Researcher: How does a binder cover a surface where greasy side chains lie among charged and polar ones, without stranding those that need water or a partner? That is the problem for this nanobody, whose target is a DUF1902 domain-containing protein from Malaciobacter.

The target sequence is: MIIFEATIKENGIGGWFLELKDTTSQRVENCEDLKEFSETIEKMGLDYGGHVDEVKWIVDENVPQKHIVEVKEQMAKIQKELFNDSND

The starting nanobody is: EVKLVESGGGLVQPGGSLRLSCAASGFTSGFDLMGWYRQTPGKQRDLVADILVLDYTDYGDSVKGRFTISRDNTKNTVYLQMNSLKPEDTAVYYCARLVGLRRSAEVYWGQGTQVTVSS

Co-folded model of the target and the binder:
Amino acid sequence: MIIFEATIKENGIGGWFLELKDTTSQRVENCEDLKEFSETIEKMGLDYGGHVDEVKWIVDENVPQKHIVEVKEQMAKIQKELFNDSND
Amino acid sequence: EVKLVESGGGLVQPGGSLRLSCAASGFTSGFDLMGWYRQTPGKQRDLVADILVLDYTDYGDSVKGRFTISRDNTKNTVYLQMNSLKPEDTAVYYCARLVGLRRSAEVYWGQGTQVTVSS
């Protein structure tokens, strides 16, 4: 099984970032926003022919609720855009 | 091959409840958008509910407070609990799944299950 971990982390200056980890190869990439995250996760998935079996979402310690909400809302927007674009 | 199988539809009286299930095969969990859409004859499919990454949920305005979407990742199954059903909820309900990343993203549809709310 190919499992990636996406961890919401504080960036130390009042914002957040996403740590994307390939649990098989132990490769780690830090993504500053959801656009970079979606590009990076697709590139890392290419190591496995575009197949990723699971993405586990993790919230790091001391992440404020407002940042969790921001990530959720931004991810939802991206997924809905992909749904609409792919459903033509 | 990705397949989506809906079940749980049927005939129910106004005020009743139904629980729809959508069992998915051949895919991963945790990154997919899955949801329910409904269609009446002569109209486009309308969003009923979807569940996204981090269990973010969204609902059509006419079903908020009455319908609940949930997911069981161990069974690759998404559920729609429909309470306080009304005749206006009568439709064919379709399960949908967004699979893949950016350029490889694809949407799959189930074959639909009929829900009829009638006195």

Modeller: Every structure and every gain or loss of binding here is a computed prediction, unconfirmed by measurement. Numbering runs sequentially along each chain, not by an antibody scheme. Each design is made from the incumbent, the best so far, and substitutions are always in the binder.

Researcher: Is F31L, in CDR1, an upgrade or a downgrade for binding?

Modeller: A large predicted upgrade, and it becomes the incumbent. Phenylalanine lies against target F37, I41, V55 and M75. Leucine keeps I41 and V55, trades the others for target W57, and retains the backbone hydrogen bond to target Q79. Binder S104 also gains hydrogen bonding to target E42. A smaller, flexible hydrophobe may let the loops settle better.

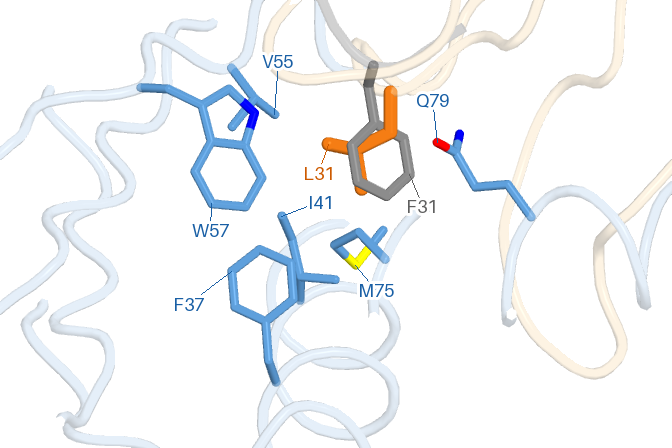
F31L among target F37, I41, V55, W57, M75 and Q79, with the old side chain gray, the new one orange and target residues blue. The close-ups each come from a single predicted structure, whose polar contacts are dashed; the text goes by what most predictions agree on, which may be fewer bonds.

Researcher: Does S104T, in CDR3, weaken or strengthen the association?

Modeller: It is predicted to weaken it, so serine stays. Serine hydrogen-bonds to target E42 through both backbone and side chain, while threonine keeps only the side-chain bond. Its extra methyl may disturb the loop's geometry, and a new salt bridge from binder R103 to target E42 apparently cannot compensate.

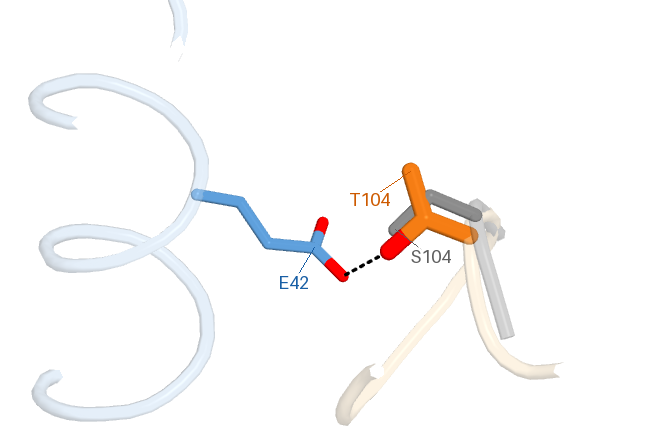
S104T beside target E42.

Researcher: Good or bad for binding: D58E in CDR2 with A105T in CDR3?

Modeller: Bad, in the prediction, and neither is kept. Glutamate preserves the salt bridge to target K80, but threonine gives up alanine's contact with target L82, and binder S104 loses its hydrogen bonds to target E42. The visible losses lie in CDR3, though either substitution could be responsible.

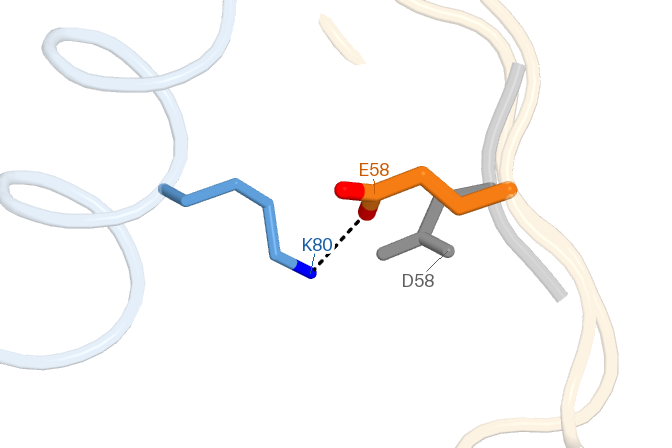
D58E beside target K80.

Researcher: Do L33G in CDR1 and R102L in CDR3 make this a better binder?

Modeller: Yes, they are predicted to, and this design is the new incumbent. Glycine only grazes target Q79 and F83, where leucine rests against both. At binder position 102, arginine's salt bridge to target E42 gives way to a backbone hydrogen bond, while the new leucine reaches target F37 and M75. Covering that nonpolar patch may help, as may making room at binder position 33, but the credit cannot be divided.

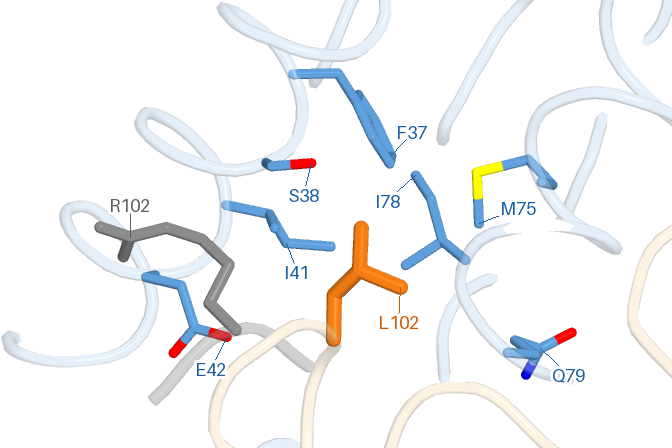
R102L near target F37, S38, E42 and M75, with the old binder laid onto the new pose.

Researcher: Can you tell me whether R103E, next along CDR3, improves or worsens binding?

Modeller: It worsens predicted binding and is dropped. Arginine touches target S38 and its backbone bonds to target E42, whereas glutamate finds no lasting partner. Binder L101 also loses hold of target I41 and E42. Repulsion from that acidic stretch of helix is a plausible cause.

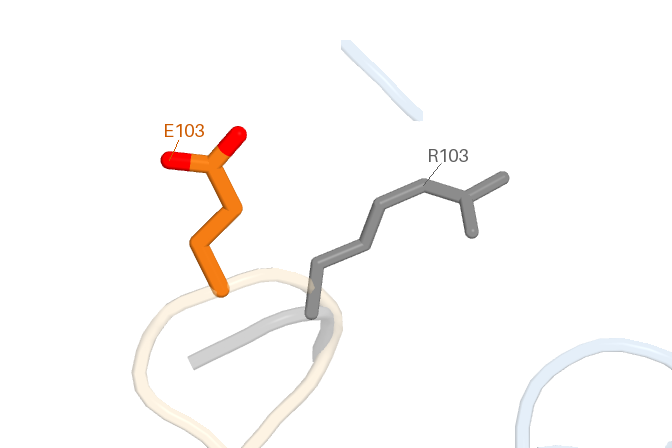
R103E, with the old binder laid onto the new pose and no target residue close enough to draw.

Researcher: Does D50R, in CDR2, give better affinity than the incumbent has?

Modeller: No, about equal predicted affinity, so the incumbent stands. Aspartate forms a salt bridge with target K80; arginine instead lies along target K80 and F83. The new packing may offset the lost charge pair, which suggests this particular bridge is replaceable.

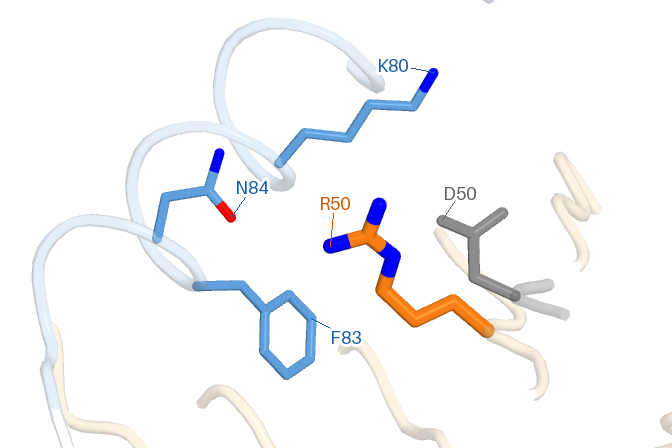
D50R near target K80, F83 and N84.

Researcher: Is G33R in CDR1 with V53I in CDR2 an upgrade or a downgrade?

Modeller: A large computed downgrade, and both are discarded. Arginine reaches target K80 and hydrogen-bonds to the backbone of target Q79. Isoleucine keeps valine's contacts with target W57, M75 and Q79 but loses its backbone bond to Q79. Crowding around that glutamine is possible, from either substitution or both.

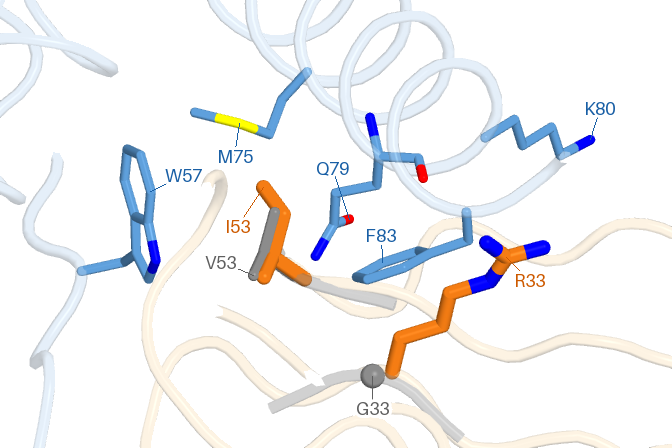
V53I and G33R with target W57, M75, Q79, K80 and F83.

Researcher: Does L101Y, in CDR3, weaken or strengthen the association?

Modeller: It weakens it, as modelled, so leucine stays. Tyrosine keeps leucine's contacts with target I41, E42 and V52 and adds hydrogen bonds to target S38 and G50. However, binder L102 and R103 lose their backbone bonds to target E42. The ring seems to win its contacts by displacing its neighbours.

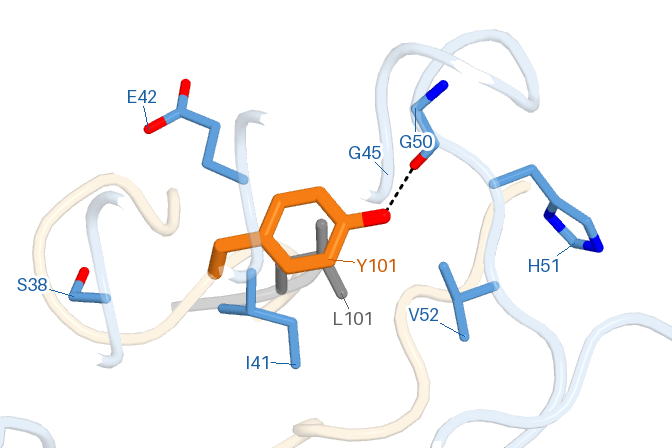
L101Y among target S38, I41, E42, G50 and V52.

Researcher: Good or bad for binding: V53A with L102R?

Modeller: Predicted to be bad, and the incumbent holds. Alanine still touches target M75 but lacks valine's packing against target W57 and Q79. Arginine forms salt bridges with target E39 and E42 while leaving target F37 and M75. Both substitutions surrender nonpolar contact, which the added charge pairs apparently fail to repay.

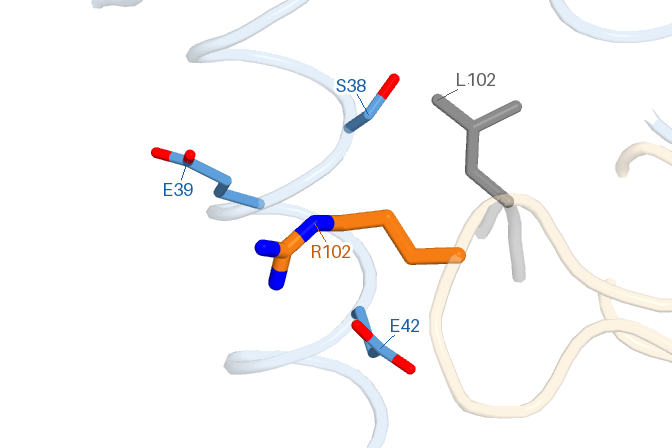
L102R near target S38, E39 and E42, with the old binder laid onto the new pose.

Researcher: Does G30T, in CDR1, make this a better binder?

Modeller: No, a worse one by prediction, so glycine remains. Glycine skims target residues V52 to V55. Threonine presses against V52 and D53 there and makes a backbone-to-backbone hydrogen bond with V55. These contacts do not explain the result; perhaps the loop needs glycine's conformational freedom.

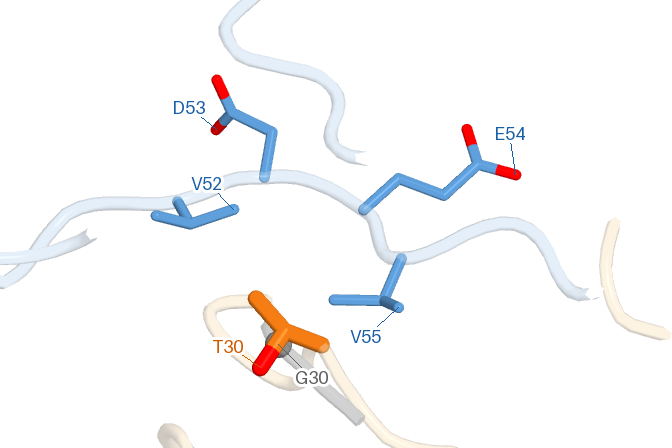
G30T alongside target V52, D53, E54 and V55.

Researcher: Can you tell me whether G33R alone improves or worsens binding?

Modeller: It greatly worsens predicted binding and is rejected. Where glycine hardly meets the target, arginine contacts K80 and F83 and bonds to the backbone of Q79. Meanwhile, target K80 loses its salt bridge with binder D50 and its contact with binder L52. A long cation probably intrudes on that lysine's surroundings.

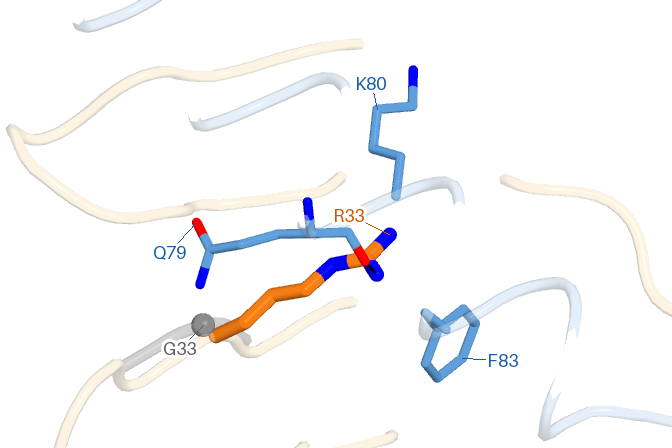
G33R near target Q79, K80 and F83.

Researcher: Does V53I alone give better affinity than the incumbent has?

Modeller: No, far poorer predicted affinity, and valine is retained. Isoleucine still meets target W57 and M75 and here keeps the backbone bond to target Q79, but no longer nestles against that residue. So small a contact change hardly explains so large a drop. I infer a space too tight for an extra carbon.

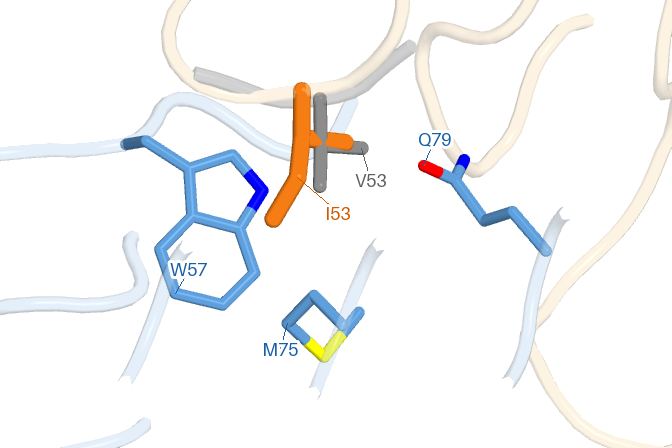
V53I against target W57, M75 and Q79.

Researcher: Is L31Y with D50T an upgrade or a downgrade?

Modeller: A large downgrade in the prediction, so neither carries forward. Tyrosine keeps leucine's contact with target V55 but loses target W57. Threonine exchanges the salt bridge to target K80 for contact with target F83. A bulky ring at binder position 31 may fit poorly, consistent with leucine outdoing phenylalanine, but this pair does not isolate it.

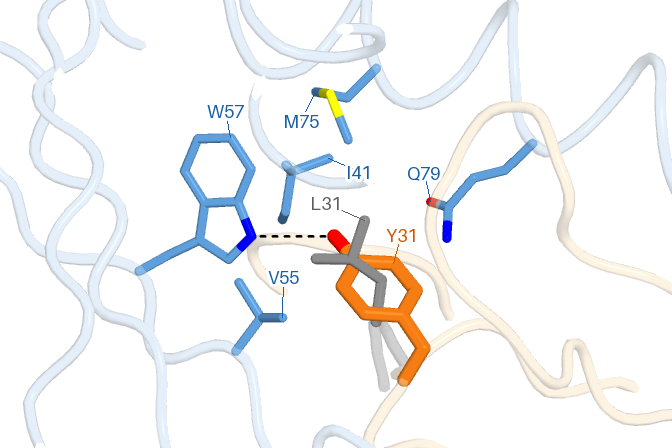
L31Y among target I41, V55, W57, M75 and Q79.

Researcher: Does L98Y, in CDR3, weaken or strengthen the association?

Modeller: It is predicted to weaken it sharply, and the incumbent stays. Leucine spans target Q79, L82 and F83, whereas tyrosine touches only F83. Binder A96 also loses target F83, and binder V107 loses target L82. The rigid ring probably cannot follow the helix surface and lifts nearby residues away.

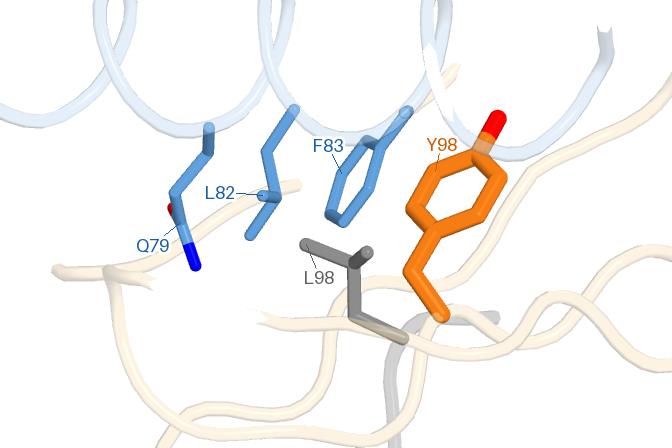
L98Y beside target Q79, L82 and F83.

Researcher: Good or bad for binding: D58L?

Modeller: Bad, as computed, so it is not kept. Leucine still touches target K80 but cannot form aspartate's salt bridge, and binder Y56 loses its contact with the same lysine. Nonpolar contact alone seems a poor replacement here.

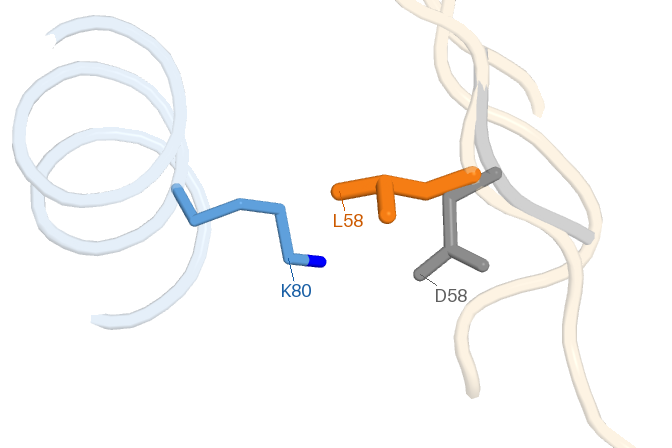
D58L beside target K80.

Researcher: Does L102I make this a better binder?

Modeller: No, it is predicted to be about the same, and leucine stays. Isoleucine keeps the contacts with target F37 and S38 and the backbone bond to target E42, losing only target M75. This position appears to tolerate either branching pattern.

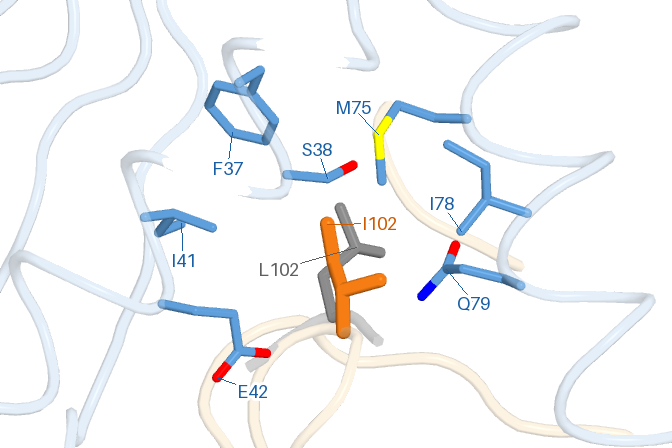
L102I near target F37, S38, E42 and M75.

Researcher: Can you tell me whether D58E alone improves or worsens binding?

Modeller: It worsens modelled binding, so aspartate remains. Both acids touch target K80 and form a salt bridge with it, but with glutamate, binder Y56 loses its contact with that lysine, just as with D58L. Charge is apparently not enough; the shorter acid may hold the lysine where the tyrosine can reach it.

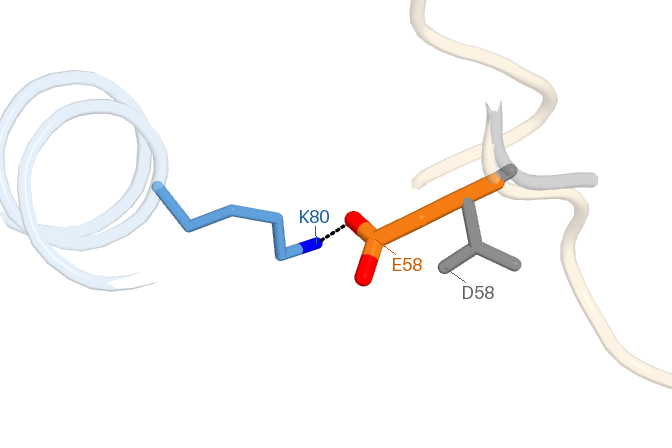
D58E next to target K80.

Researcher: Does L101W give better affinity than the incumbent has?

Modeller: No, far poorer predicted affinity, and it is dropped. Tryptophan keeps the contacts with target I41, E42 and V52 and adds a backbone bond to target S38. As with tyrosine, binder L102 and R103 lose their backbone bonds to target E42, and now binder L54 also loses its bond to target K72. The larger ring may displace more of the interface.

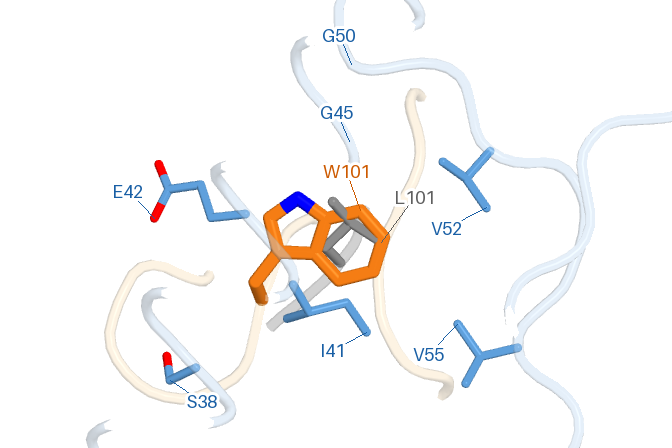
L101W among target S38, I41, E42, V52 and V55.

Researcher: Which design comes out best overall?

Modeller: The one carrying F31L, L33G and R102L. It is predicted to bind far better than the start, with a confidently modelled interface.

Its sequence is: EVKLVESGGGLVQPGGSLRLSCAASGFTSGLDGMGWYRQTPGKQRDLVADILVLDYTDYGDSVKGRFTISRDNTKNTVYLQMNSLKPEDTAVYYCARLVGLLRSAEVYWGQGTQVTVSS

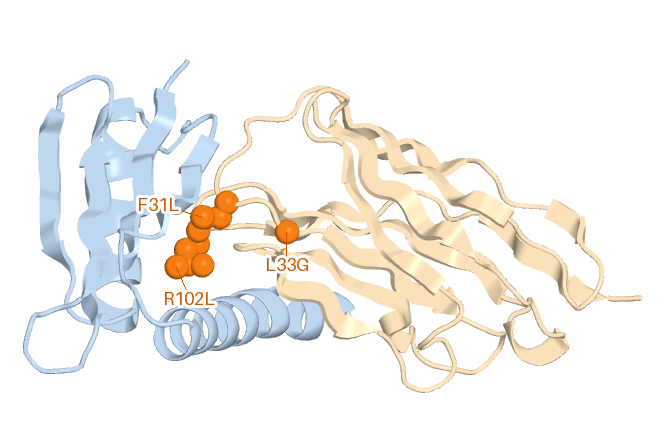
The whole final complex, with the target pale blue, the binder pale orange and the side chains that differ from the start as orange spheres.

Researcher: What does this target want from a binder?

Modeller: The predictions favor aliphatic side chains of closely matched size: binder L31 against target V55 and W57, binder V53 against target W57, M75 and Q79, binder L98 across target Q79, L82 and F83, and binder L101 against target I41 and V52. Leucine or isoleucine serves at binder position 102, beside target F37.

Around that core, they favor a short acid at binder position 58 for target K80, and a CDR3 shape that lets binder residues 102 to 104 hydrogen-bond to target E42, with serine at 104. Glycine suits binder positions 30 and 33, while position 50 accepts aspartate or arginine.

In the binder, they disfavor aromatic rings at 31, 98 and 101, isoleucine at 53, arginine at 33 and glutamate at 103. A bigger side chain can add contacts and still lower predicted binding, so check what its neighbours lose.